Side-chain substitutions in a minibinder against a Myb/SANT-like protein

The target is a Myb/SANT-like domain-containing protein from rosids, or possibly one domain of it: MESVDTNQDFEQGRKQTRRSWSKFEEEQLLTVLEDFVVGGHRCETGNFKYGTLLQMEKVLNNLCPGAELKVSPHIESKLKWWKKQYSIIYDIINTGGFAWNDVKKCIEVDSNEAWETYVQHHKNAAKWRNKSFPLFDRLANIFGKDRANGKGAEIPNEMMEE

The starting design is a 66-residue minibinder: NPELDRRISELIAQLQSASANLKEAQEKQESGEDTPEVQEAKRQAKRSIKALIKALSVVFEAQDRQ

Backbone model:
């Protein structure tokens, strides 16, 4: 059995994904992340230092008046959730028999049987068969550098598990 | 460093202004006033926000070196 209790708890509406982020807020966070990555503020493990997260918090609240966003729990939970979804899709598209459709922004599956076997051992992947994820390329720019040697890299959310 | 603090405050003030401009342009588009002038204002506000975030990240890096 996969470590379902950890992922299941977070997928069942644990507080790291409970704040409702508006589309405007998400776009501003993505913009801040992209610029901070270009500026070299990301650690080699793919995480941001707490001081950097506090700087992002200040910027975000000035971009989004009234949002009252906090590093803990709001920004950290959003980053953890995005990194998890990115990692799930990344692992799918690097598995034989599956690929990324760059036009539809979703996965492609060659065989129903291969997919069902994969999901048996990776239950968090199930939802992505019929769902687009337009943010994938942007999140690859934000998270993907620390996966340059990529295939065996630890997924940081597992290391940051509470 | 008072000079870095002043620069950060200046950039934040500009960021707030650019964000307000973006919000205003988006509201006009949603109300049906999506003219070429509104589209340009939106594009300029987005460009300003990106530039200001980049400038802030550079100043924050300089502050961290102290």
């Amino acid at each position: 059995m996969e470590s379902v209790d950890t992922n299941q708890d977070f997928e069942q509406g644990r507080k790291q994904t409970r704040r409702s982020w508006s589309k405007f807020e998400e776009e501003q966070l993505l913009t801040v992340l992209e610029d901070f990555v270009v500026g070299g503020h990301r650690c080699e493990t793919g995480n941001f230092k707490y001081g950097t997260l506090l700087q992002m918090e200040k910027v975000l609240n000035n971009l989004c008046p009234g949002a009252e966003l906090k590093v803990s729990p709001h920004i950290e939970s959003k980053l953890k959730w995005w990194k998890k979804q990115y990692s799930i899709i990344y692992d799918i598209i690097n598995t034989g028999g599956f690929a990324w459709n760059d036009v539809k922004k979703c996965i492609e599956v060659d065989s129903n049987e291969a997919w069902e076997t994969y999901v048996q051992h990776h239950k968090n992947a199930a939802k992505w068969r019929n769902k687009s994820f337009p943010l994938f390329d942007r999140l690859a720019n934000i998270f993907g550098k620390d996966r340059a040697n990529g295939k065996g890299a630890e997924i940081p959310n597992e290391m940051m598990e509470e | 460093n008072p000079e870095l603090d002043r620069r950060i405050s200046e950039l934040i003030a500009q960021l707030q202004s650019a964000s307000a401009n973006l919000k205003e342009a988006q509201e006009k588009q949603e109300s049906g006033e999506d003219t070429p002038e509104v589209q340009e204002a939106k594009r300029q506000a987005k460009r300003s926000i990106k530039a200001l975030i980049k400038a802030l990240s550079v100043v924050f890096e300089a502050q961290d070196r102290q």

The site is mostly helical. The binder's helix 1 meets target F24, V59, N62 and L63, while helix 2 lies against a surface that includes target T31, D35, F36, H41 and Q55. All structures and binding effects described here come from computation, not from experiment. Each step alters the best design so far.

1. The first step changes I to F at position 12 in helix 1 and L to K at position 56 in helix 2. Predicted affinity is far lower. Originally I12 rests against target N62 and L56 grazes target V59. The variant cannot be placed reliably, so contacts do not show which substitution is responsible.

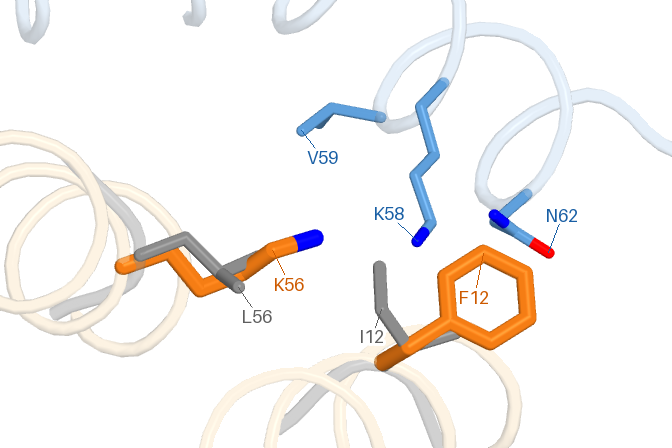
I to F at 12 and L to K at 56, overlaid on the earlier pose, with old side chains gray, new ones orange and target K58, V59 and N62 blue. Here and below, any dashes link polar atoms that lie close in one sampled model; only those that persist from model to model count as bonds in the text.

2. Changing Q to T at position 16 in helix 1 scores far below the starting design. Glutamine lies against target N62 and hydrogen-bonds to it, whereas threonine hardly reaches it, and the binder shifts. The shorter side chain probably cannot span the gap.

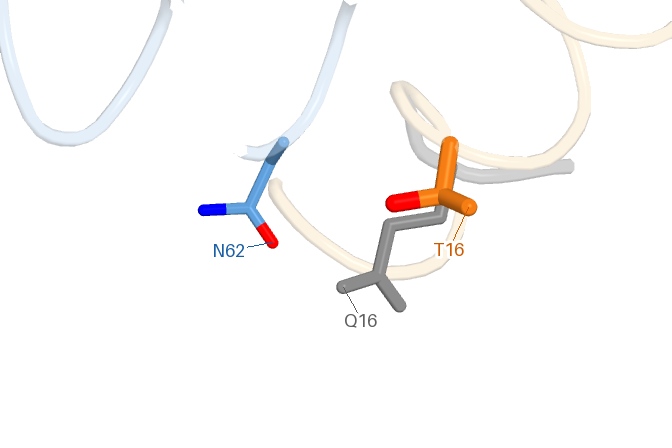
Q to T at 16, beside target N62.

3. Helix 2 takes L to K at position 56 and F to L at position 60. By the model, this variant is much less likely to bind. Beforehand, F60 sits against target F36, Q55 and V59, with L56 near V59; afterward, no dependable pose emerges. Losing the ring or adding charge beside a hydrophobic patch could each be costly.

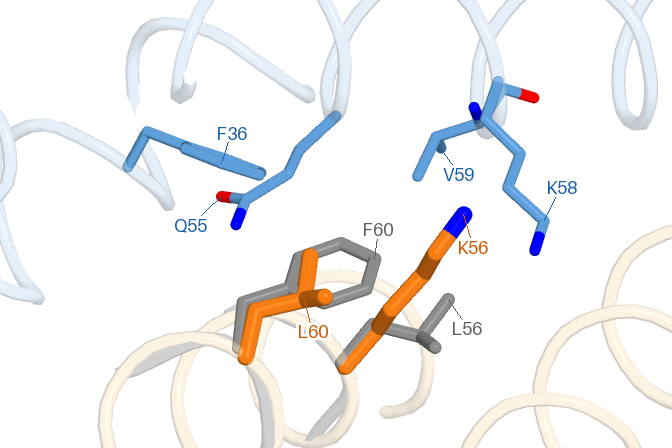
F to L at 60 and L to K at 56, overlaid on the earlier pose, with target F36, Q55, K58 and V59.

4. This step changes K to R at position 23 in helix 1 and K to R at position 50 in helix 2. Predicted affinity is far higher, and both are carried forward. R23 keeps lysine's contact with target F24, adds P65 and hydrogen-bonds to the L63 backbone. Where K50 only brushes target T31 and D35, R50 rests on T31 and forms salt bridges with E34 and D35. Arginine's broad, hydrogen-bonding tip plausibly outweighs the nearby positive charge of target R138 and a lost contact between binder I53 and target T31, though neither substitution is tested alone.

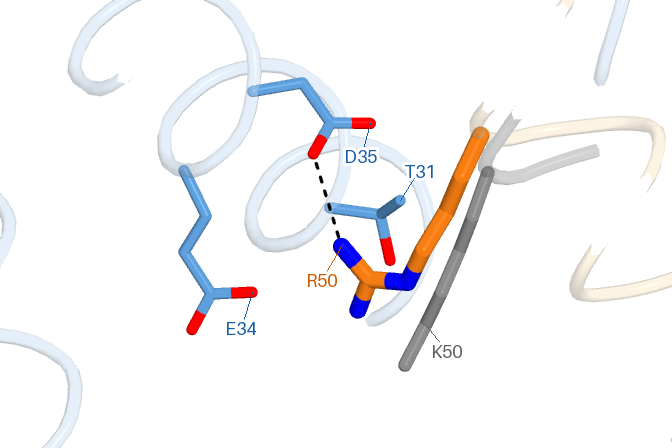
K to R at 50, with target T31, E34 and D35.

5. With S to A at position 19 and R to Q at position 23, both in helix 1, the design is far inferior by the score. A19 still touches target L63 and Q23 still touches target F24, but both hydrogen bonds to the L63 backbone disappear, as does the contact with target P65. The nonpolar contact that remains seems insufficient.

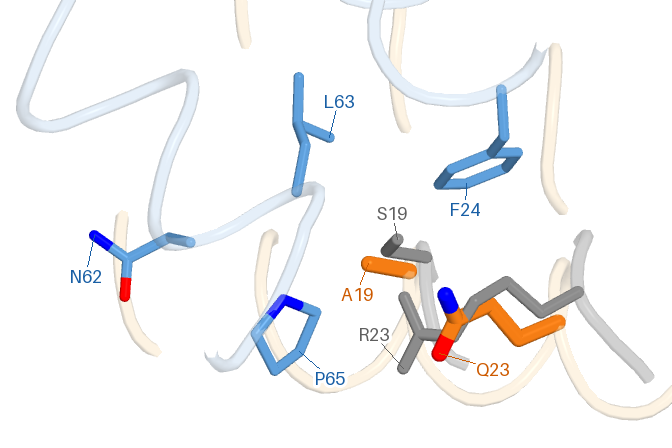
R to Q at 23 and S to A at 19, with target F24, N62, L63 and P65.

6. Next come L to F at position 15 in helix 1 and I to F at position 53 in helix 2. The pair scores far below the best design so far. L15 normally nestles against target V59 and L63, and I53 against target V32, D35 and F36. The variant's placement is uncertain, so crowding by a ring is only a guess.

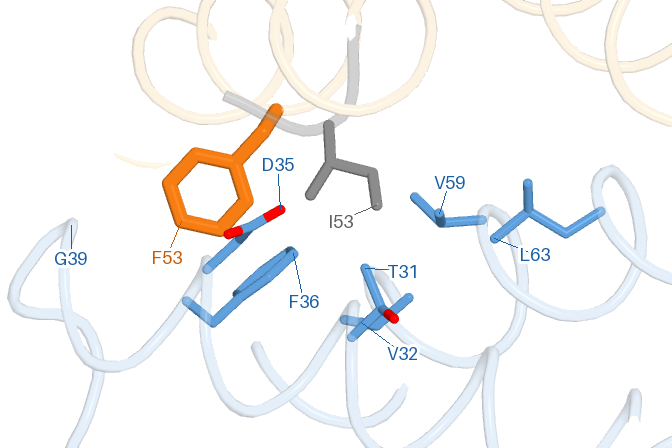
I to F at 53, overlaid on the earlier pose, with target residues including V32, D35 and F36.

7. Combining Q to E at position 26 in helix 1 with I to F at position 53 leaves predicted affinity about the same, and neither is kept. The binder adopts a different pose, and position 26 loses its steady contact with target F24. F53 gives up target V32 but retains D35 and F36, and makes a backbone hydrogen bond to target Q55. This tolerance points to position 15 as the likelier problem in step 6.

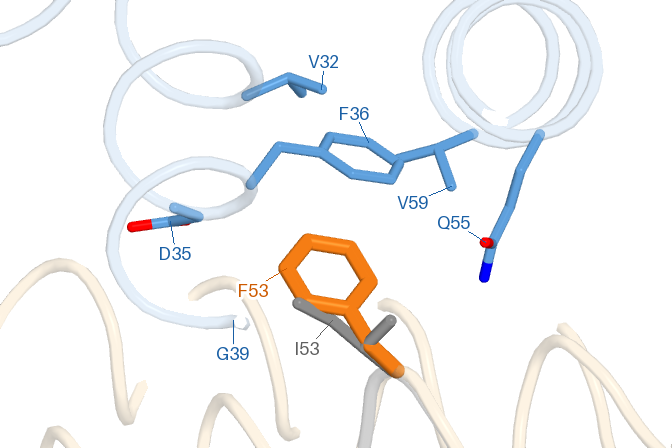
I to F at 53, with the old binder overlaid on the new pose, near target V32, D35, F36 and Q55.

8. The substitutions are S to A at position 19 and F to L at position 60. The model rates binding as much less likely. They remove the hydroxyl that bonds to the target L63 backbone and the ring that covers target Q55 and V59. With no trustworthy pose, their effects cannot be separated.

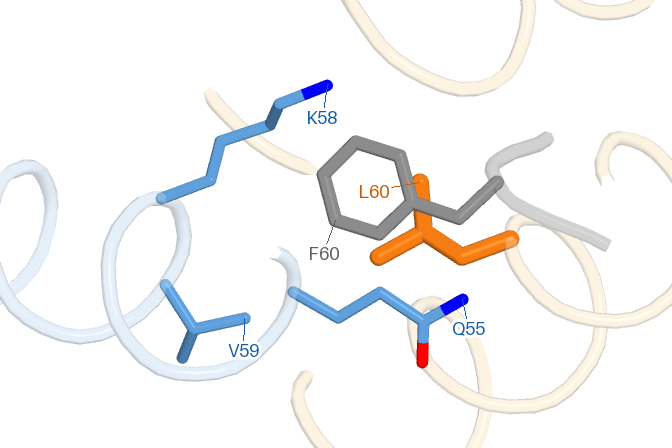
F to L at 60, with target Q55, K58 and V59.

9. On its own, L to M at position 15 gives a far lower predicted affinity. Methionine keeps target L63 but loses V59, and binder Q16, R23 and Q26 lose packing against target N62, P65 and F24, respectively. Helix 2 gains contacts with target T31 and K58, apparently without compensating. Leucine's branched shape may help seat helix 1.

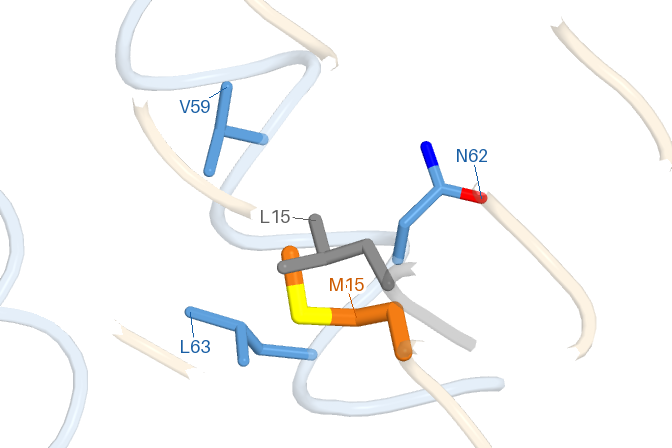
L to M at 15, with target V59, N62 and L63.

10. Pairing R to I at position 23 with L to W at position 56 scores about level with the best design so far and is not adopted. I23 retains only target F24. W56 hydrogen-bonds to target Q55 and lies against K58 and V59, while binder F60 loses V59 and binder D64 loses its bond to Q55. Gains and losses may cancel.

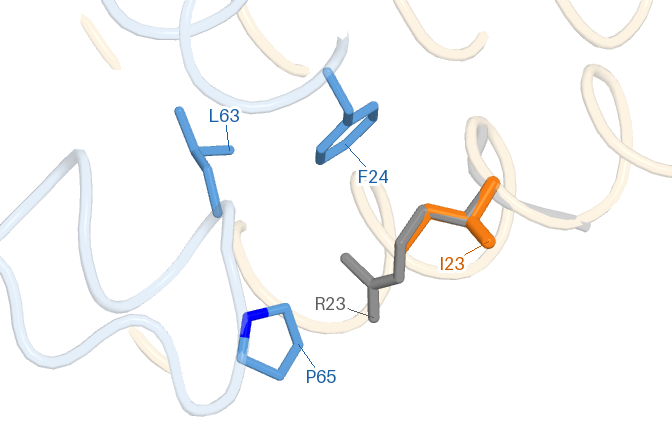
R to I at 23, with target F24, L63 and P65.

11. Now S to A at position 19 is made alone. By the score, it is far inferior. Alanine still touches target L63 but has no hydroxyl to bond to its backbone. That hydrogen bond therefore appears important, and its loss could be enough to explain steps 5 and 8.

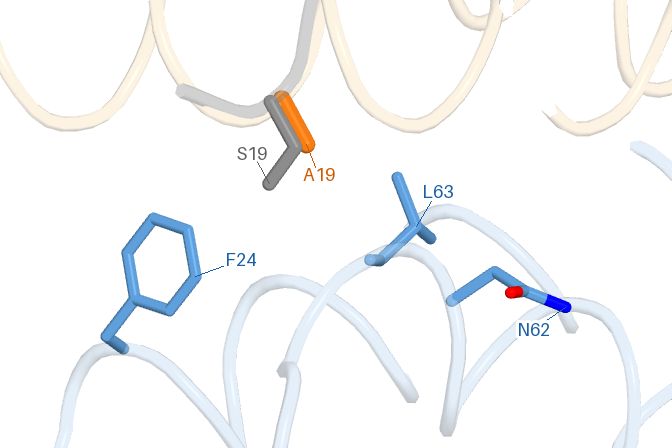
S to A at 19, with target F24, N62 and L63.

12. The single substitution L to F at position 15 makes the design much less likely to bind, by the model. Leucine's fit against target V59 and L63 gives way to an unresolved pose. Since both a rigid ring and flexible methionine fare poorly, shape seems to matter here beyond hydrophobicity.

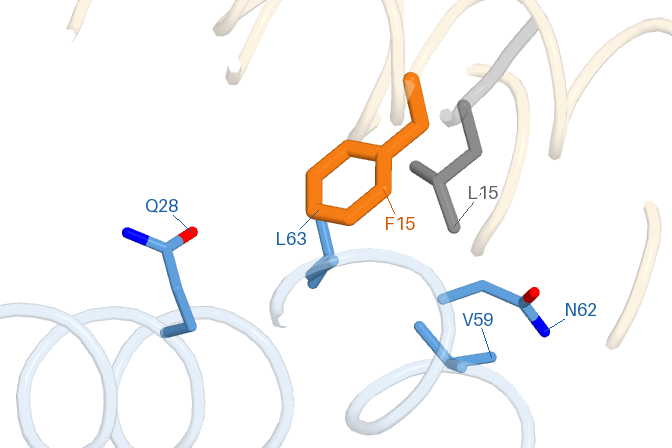
L to F at 15, overlaid on the earlier pose, with target Q28, V59, N62 and L63.

13. Changing S to I at position 57 in helix 2 scores above the best design so far, and is carried forward. Serine touches only target F36, while isoleucine reaches D35 as well. The larger nonpolar side chain probably covers this surface better, even though binder L15 loses target V59 and binder I53 loses target F36.

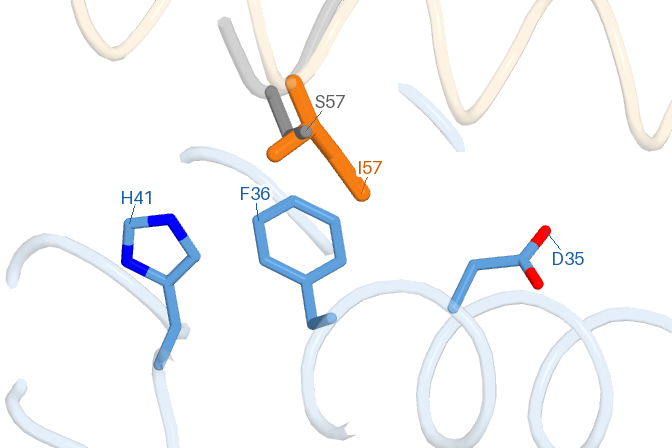
S to I at 57, with target D35, F36 and H41.

14. With L to Y at position 22 in helix 1, predicted affinity is essentially unchanged, so leucine stays. Either side chain rests on target F24. Binder K46 gains a salt bridge to target E27 and a hydrogen bond to T31, while binder R23 loses target P65 and its bond to the L63 backbone, perhaps an even trade.

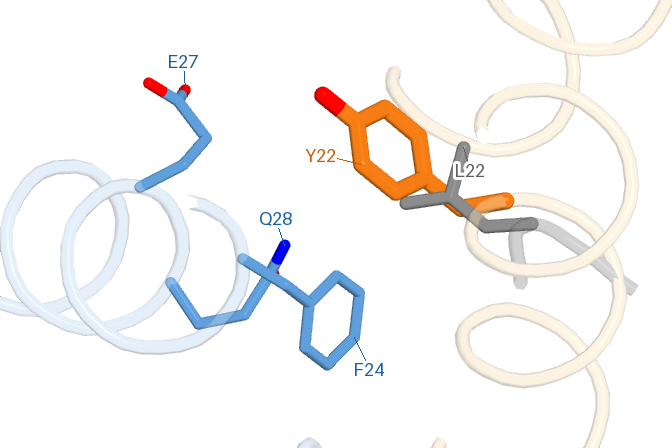
L to Y at 22, with target F24, E27 and Q28.

15. Helix 1 takes Q to R at position 16 and S to Q at position 19. The result is far inferior by the score. The pose shifts: position 16 moves from target N62 to L63, and position 19 from target L63 to T31 and D35. Binder L22 and R23 both leave target F24. The longer side chains seem to displace helix 1, at a cost that new helix 2 contacts do not repay.

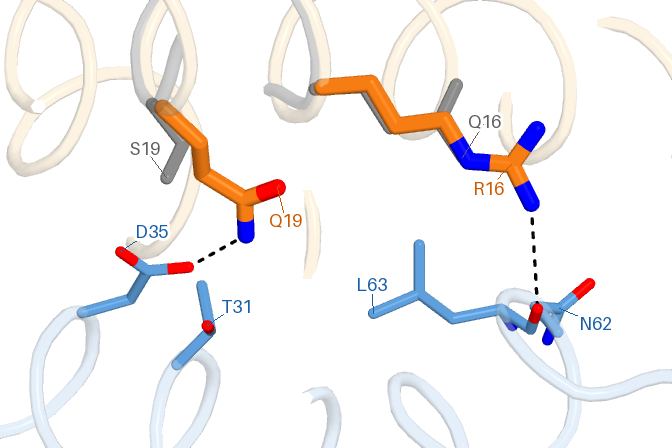
S to Q at 19 and Q to R at 16, with the old binder overlaid on the new pose, near target T31, D35, N62 and L63.

16. This step changes R to S at position 23 and F to N at position 60. Predicted affinity is much lower, and no pose is reliable. Serine is probably too short for arginine's contacts with target F24, L63 and P65, and polar asparagine is a poor replacement for a ring against target F36 and V59. Either could contribute.

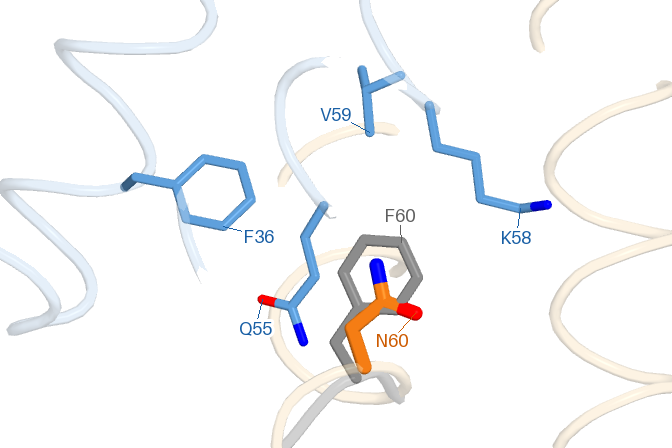
F to N at 60, overlaid on the earlier pose, with target F36, Q55, K58 and V59.

17. After I to Y at position 8 in helix 1 and R to K at position 50, the design is about as likely to bind, by the model, and neither is retained. Position 8 stays at the fringe, near target K58. K50 loses target T31 but keeps the D35 salt bridge, suggesting that either positive side chain can serve here.

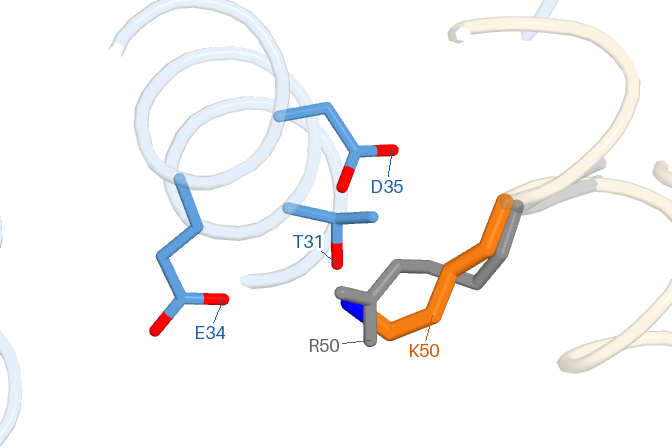
R to K at 50, with target T31, E34 and D35.

18. The combination of I to E at position 8 and S to R at position 19 scores far below the best design so far. E8 remains peripheral. In a different pose, R19 leaves target L63 for T31 and a salt bridge with D35. As in step 15, new polar contacts do not appear to replace serine's bond to the target backbone.

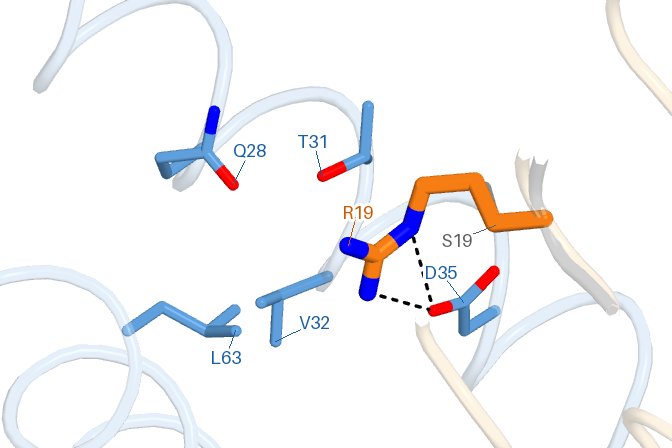
S to R at 19, with the old binder overlaid on the new pose, near target T31, D35 and L63.

19. With Q to E at position 26 and I to S at position 57, predicted affinity is lower, and both are set aside. E26 still touches target F24. S57 keeps target F36 but loses D35, while binder I53 regains F36. The decline fits a reversal of step 13, although E26 may contribute.

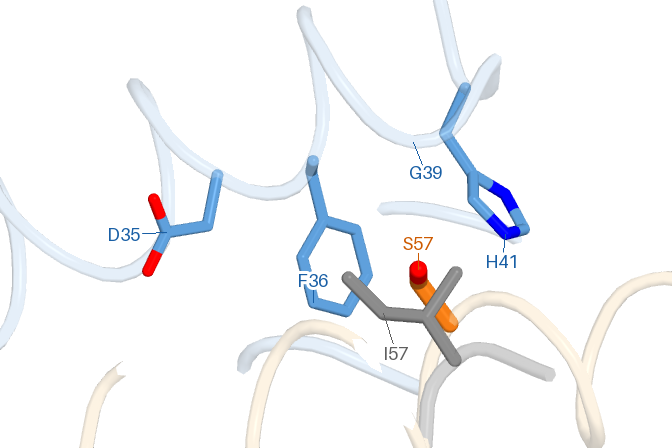
I to S at 57, with target D35, F36, G39 and H41.

The best design overall comes from step 13 and scores far above the start. It carries K to R at positions 23 and 50 and S to I at position 57, and its interface is predicted with confidence.

Final sequence: NPELDRRISELIAQLQSASANLREAQEKQESGEDTPEVQEAKRQAKRSIRALIKALIVVFEAQDRQ

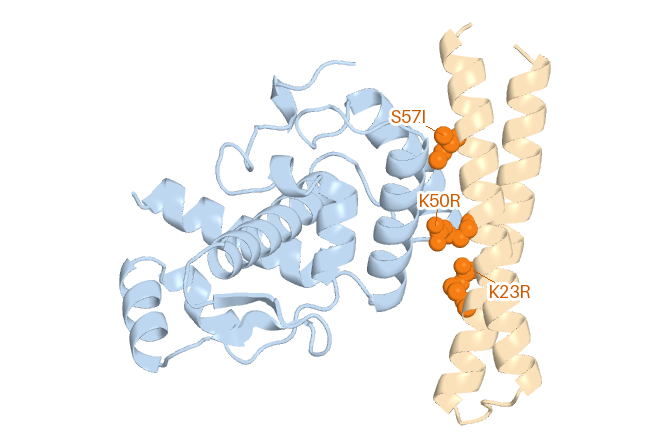
The whole final complex, with the target pale blue, the binder pale orange and side chains that differ from the start as orange spheres.

On helix 1, the predictions favor a precise fit around target N62 and L63: leucine at 15 for shape, glutamine at 16 to reach N62, and serine at 19 to hydrogen-bond to the L63 backbone. Arginine at 23 adds another bond to that backbone, though its loss is tolerated in variants that gain contacts elsewhere. Position 22 accepts leucine or tyrosine against target F24.

On helix 2, they favor a positive side chain at 50 facing target D35 and a branched hydrophobic one at 57 over target D35 and F36. Phenylalanine at 60 looks worth keeping against target F36 and V59, although it is only ever replaced alongside other substitutions. The predictions argue against reshaping position 15, shortening 16, or giving 19 either alanine or a long side chain, and, less certainly, against lysine at 56.